Student: An aspartate sits among the mostly hydrophobic residues of this site, on an HTH tetR-type domain-containing protein from Exiguobacterium.

The target: MTRQTIMHVALRQFAKKGFEATTLSTIGTECAMKKQSIYSHFTSKDALFLEIYDEALKNEIAYIDMWISRHEENHLKTLLPMFVEEYLSRHLLDDGMTFFYRFAFYAPEQFKTRIEVGTEQFISHLEAQFIALFKRHMEQLTSTSSPEACALHYLTLFDGLIVGCLYDSPKRYIQRKSAALDLFIHAFVKDDLLDD

The starting minibinder: MTEEEFEKALKKIKENLDEFLKEVEKSGGPKDERFFNAAIFLKMAVFRLLKHADEFSPKDREILLEDLIELLEILEERYEKAKKQ

How does the binder approach it?

Tutor: Binder helix 2 lies across that aspartate, D159, with helices 1 and 3 also reaching the target. Every structure and binding effect we discuss is computed, not measured. Each step is compared with the template, the best design so far. Residues numbered up to 85 here are the binder's, and higher ones the target's.

Student: What does H52N, in helix 2, do?

Tutor: It is predicted to be neutral. H52 hydrogen-bonds to target E127 and rests against L152. Asparagine is smaller and still polar, but its placement is uncertain, so we cannot tell whether it takes over. The template stays.

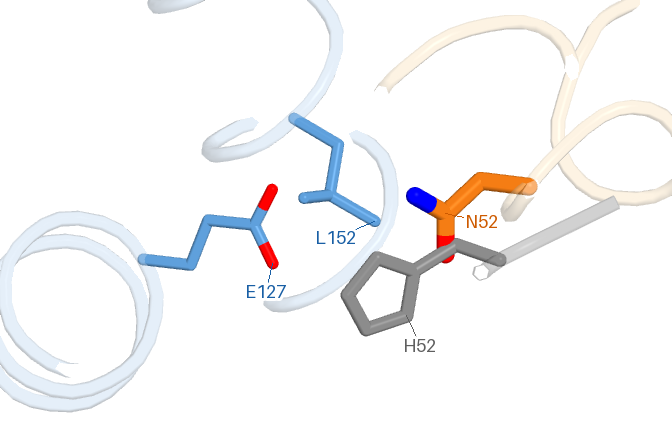
H52N beside target E127 and L152, with the old side chain gray, the new one orange and target residues blue. These views use one predicted model apiece and draw its polar contacts as dashes; only those that persist from model to model count as bonds in the text.

Student: And F47M/R48Y/H52K, in the same helix?

Tutor: Together they are predicted to weaken binding. F47 lies against target E120 and I123, while R48 forms salt bridges with E127 and D159 and hydrogen-bonds to the L155 backbone. These positions change along with H52, and no reliable pose emerges, so no single swap can be blamed.

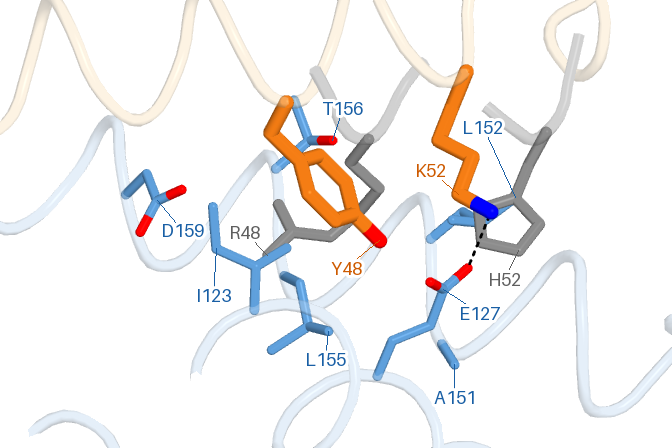
R48Y and H52K near target E127, L152, L155 and D159.

Student: What about E25A/E33D/F35K, across helices 1 and 2?

Tutor: Binding is predicted to stay about the same. A25 still touches target Y106, D33 loses the glutamate's faint contacts, and K35 reaches Y167. Elsewhere, N37 loses its hydrogen bond to H91 while L42 gains V163, so gains and losses may cancel.

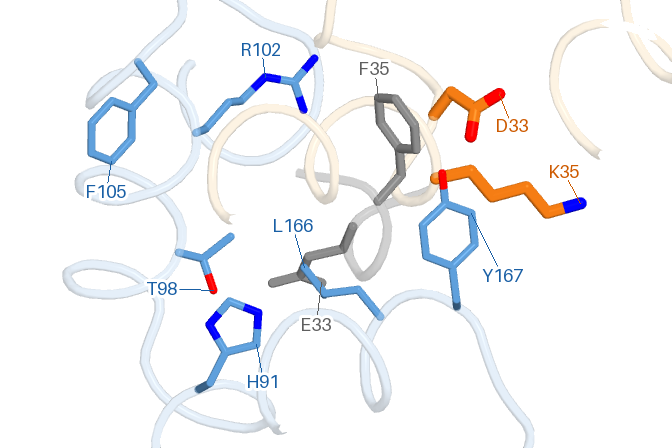
F35K and E33D among target H91, T98, L166 and Y167.

Student: How does E25M/F41L/A45N fare?

Tutor: This set is predicted to be neutral too. In helix 2, F41 sits among target Y87, F158, D159 and I162; the smaller leucine meets Y101, I162 and V163 instead. N45 trades alanine's contact with D159 for a hydrogen bond to the T156 backbone, and M25 adds F105. The contacts shift without evident benefit.

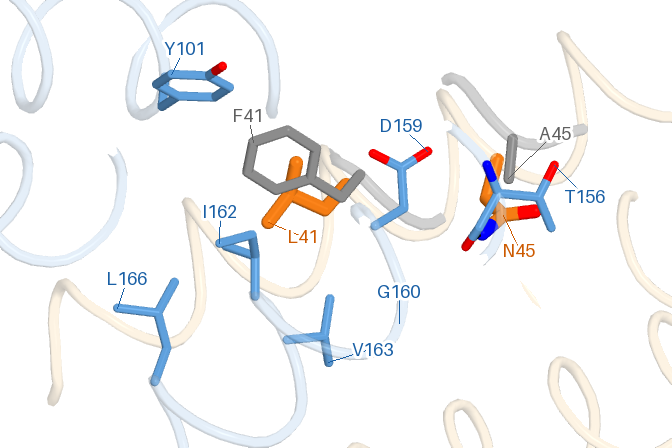
F41L and A45N with target Y101, T156, D159, I162 and V163.

Student: And L49A/F56Y, in helix 2 and the loop after it?

Tutor: The pair is predicted to be deleterious. L49 covers target T156, and F56 leans on L152. Shortening one and adding a hydroxyl to the other might spoil a nonpolar patch, but the new pose is too uncertain to show it.

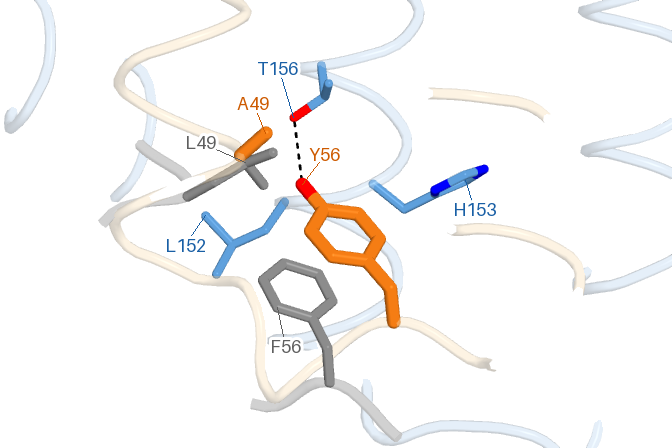
F56Y and L49A near target L152, H153 and T156.

Student: What happens with F36L, early in helix 2?

Tutor: Little change in binding is predicted. F36 nestles against target R102, F105 and Y106. Leucine keeps the hydrophobic character, which may suffice, although its contacts cannot be assigned. We keep F36.

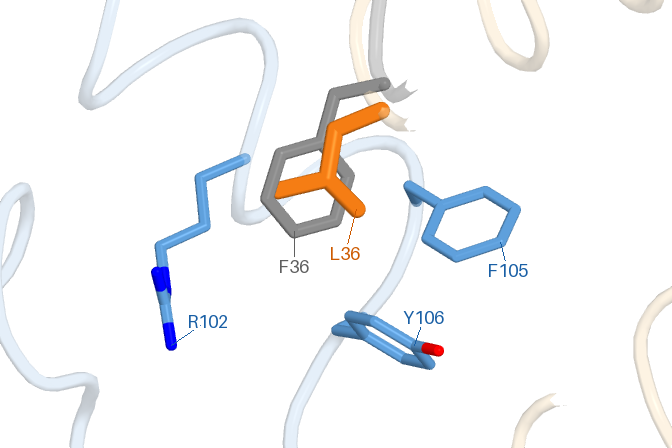
F36L beside target R102, F105 and Y106.

Student: And the neighboring swaps R48A/L49G?

Tutor: They are predicted to weaken binding. The side chains reaching target E127, L152, L155, T156 and D159 are cut away, and glycine tends to destabilize helices. Either effect could matter, but there is no dependable pose to check.

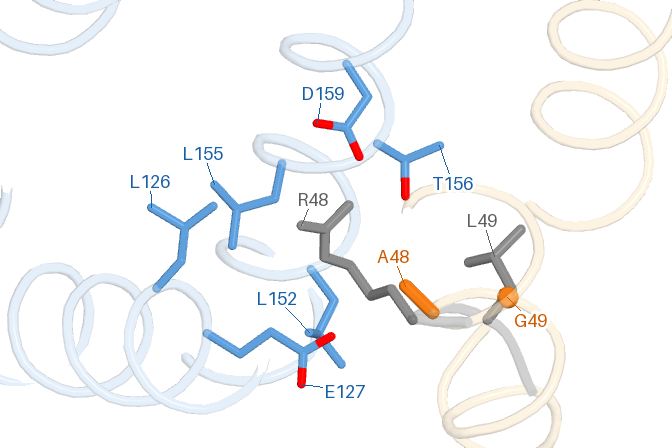
R48A and L49G facing target E127, L152, L155, T156 and D159.

Student: What about A38M/R78V, in helices 2 and 3?

Tutor: A deleterious effect is predicted. A38 fits against target V163 and L166, while R78 only grazes L166. Methionine may crowd the alanine's spot, though that is a guess with two swaps and an unresolved pose.

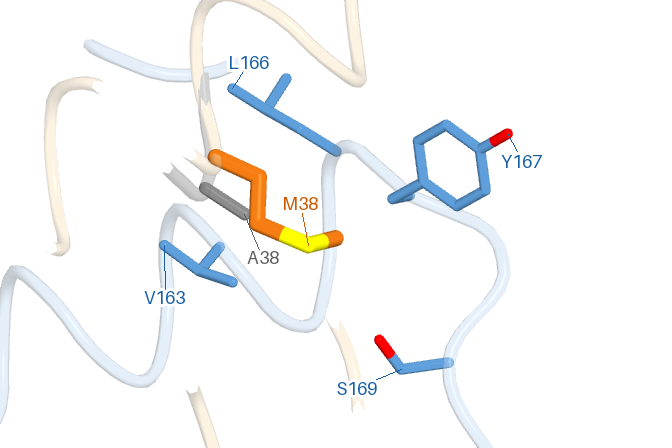
A38M near target V163, L166 and Y167.

Student: How about K43I/R48L, both in helix 2?

Tutor: That combination is predicted to be neutral. L48 gives up arginine's salt bridges and hydrogen bond but still lies against target E127, L152 and L155. I43 gains F105, and binder R34 pairs with D168. So the charge at 48 appears replaceable, at least in this company. The starting design remains the template.

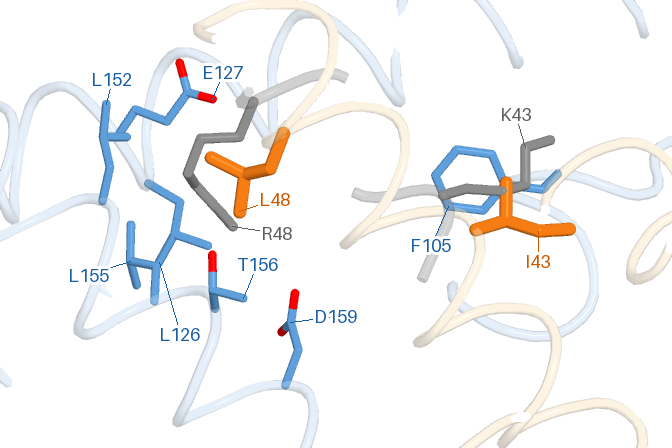
R48L and K43I with target F105, E127, L152, L155 and D159.

Student: What does F41W do?

Tutor: It is predicted to strengthen binding. Tryptophan keeps phenylalanine's partners, target Y87, F158, D159 and I162, and extends to Y101, V163 and L166. The larger ring probably fills this mostly hydrophobic pocket more completely. Binder K43 also gains a hydrogen bond to the F105 backbone. This becomes the template.

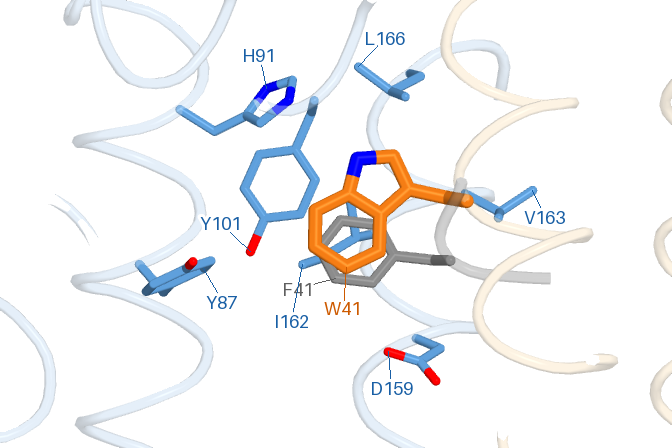
F41W among target Y87, Y101, D159, I162, V163 and L166.

Student: And L21F/K22Y/L75Y, in helices 1 and 3?

Tutor: Weaker binding is predicted. F21 touches target Y106 just as leucine does, and Y22 finds no lasting partner. Y75 loses both the packing and the backbone hydrogen bond that L75 makes with Y167. The added rings seem to gain nothing, though their individual effects are unknown.

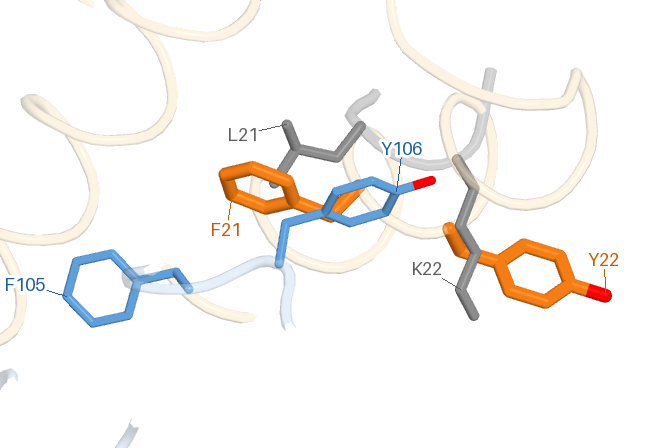
L21F and K22Y near target F105 and Y106.

Student: What about L71V, in helix 3?

Tutor: It is predicted to weaken binding greatly. L71 lies over target G160, and its backbone hydrogen-bonds to Y167. Glycine has no side chain, so a partner must reach in to cover it. Valine is shorter and less suited to helices, which may explain the loss, but the variant has no trustworthy pose.

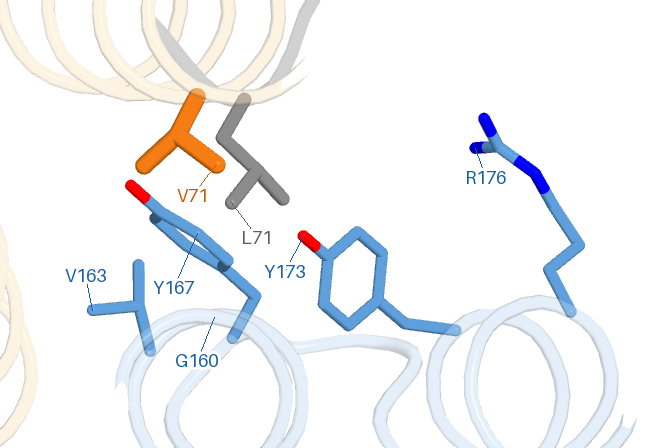
L71V near target G160, V163 and Y167.

Student: How does F35Y/N37F/D60N turn out?

Tutor: The trio is predicted to be beneficial. N37 merely brushes target L166 in the template, whereas F37 settles against H91, Y101 and I162. Y35 gains L166, while N60, in helix 3, loses aspartate's hydrogen bond to H153. New aromatic packing plausibly outweighs that loss, although no swap is isolated. All three enter the template.

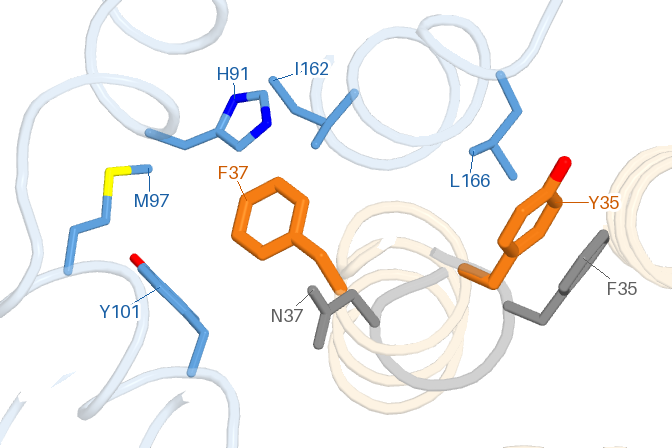
N37F and F35Y with target H91, Y101, I162 and L166.

Student: And F56V, back in the loop?

Tutor: This swap is predicted to be deleterious. F56 now rests on target H153, while valine scarcely reaches it or L152. The position seems to need reach, though size cannot be the whole story, since the earlier pair containing F56Y also does worse.

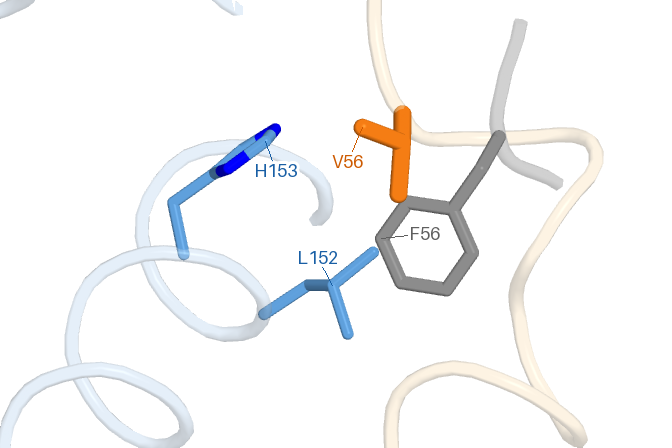
F56V beside target L152 and H153.

Student: What does D67Y do in helix 3?

Tutor: It is predicted to strengthen binding greatly. D67 has no stable partner on the target. Tyrosine lies against L157 and G160 and hydrogen-bonds to the backbone of L157 and L161. A flat ring with a polar tip likely suits this surface, covering nonpolar atoms while satisfying backbone groups. Y67 joins the template.

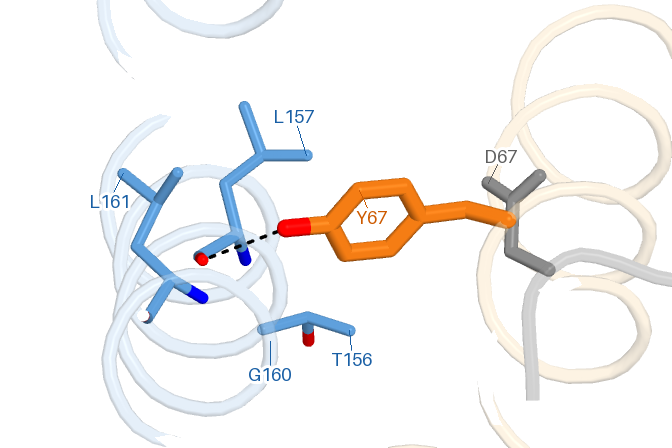
D67Y with target T156, L157, G160 and L161.

Student: And W41F/K51D/Y67K?

Tutor: A large weakening is predicted. F41 loses tryptophan's contact with target V163, and K67 keeps none of tyrosine's contacts. In helix 2, K51 hydrogen-bonds to S124 and pairs with E127; aspartate does neither and may be repelled by E127. Two earlier gains are undone at once, so the cost of K51D itself is unclear.

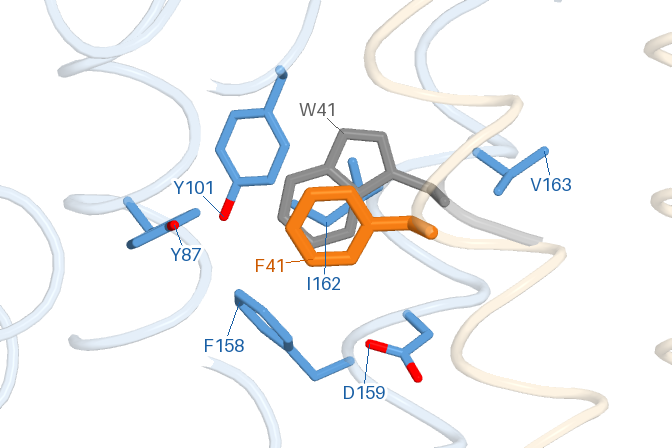
W41F among target Y87, Y101, F158, D159, I162 and V163.

Student: What about I74D/L75M, in helix 3?

Tutor: These swaps are predicted to be beneficial, and both are kept. D74 only skims target Y167, much as isoleucine does, and M75 rests on it like leucine. Binder R34 and F37 gain contact with L166, but the contacts do not clearly explain the improvement.

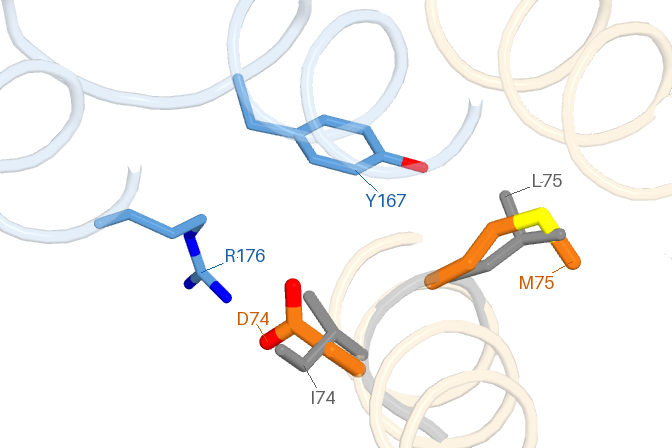
L75M and I74D near target Y167 and R176.

Student: Which design comes out best overall?

Tutor: That last template, carrying F35Y/N37F/F41W/D60N/D67Y/I74D/L75M. It is predicted to bind far more strongly than the start, with a confidently modelled interface.

Its sequence: MTEEEFEKALKKIKENLDEFLKEVEKSGGPKDERYFFAAIWLKMAVFRLLKHADEFSPKNREILLEYLIELLEDMEERYEKAKKQ

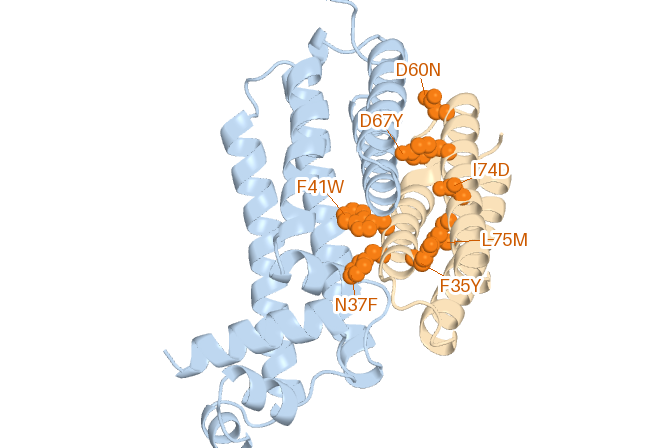
The final complex, with the target pale blue, the binder pale orange and side chains that differ from the start as orange spheres.

Student: So what does this target want from a binder?

Tutor: The predictions favor large aromatics at two places above all: tryptophan at binder position 41, in the pocket by target Y87, Y101, F158 and I162, and tyrosine at 67, over L157 and G160. They also favor leucine at 71 to cover G160 and phenylalanine at 56 against L152 and H153. With less certainty, because the swaps come in groups, they favor aromatics at 35 and 37, a small residue at 38 and leucine at 49.

At the polar edge, the best design keeps R48, K51 and H52 facing target E127, with R48 also pairing with D159. Yet leucine at 48, alongside K43I, and asparagine at 52 appear tolerated.

The predictions argue against shortening 56 or 71 to valine and, more tentatively, against stripping 48 and 49 together or placing an acid at 51. Added bulk appears to help where it finds target surface to cover, as at 41 and 67.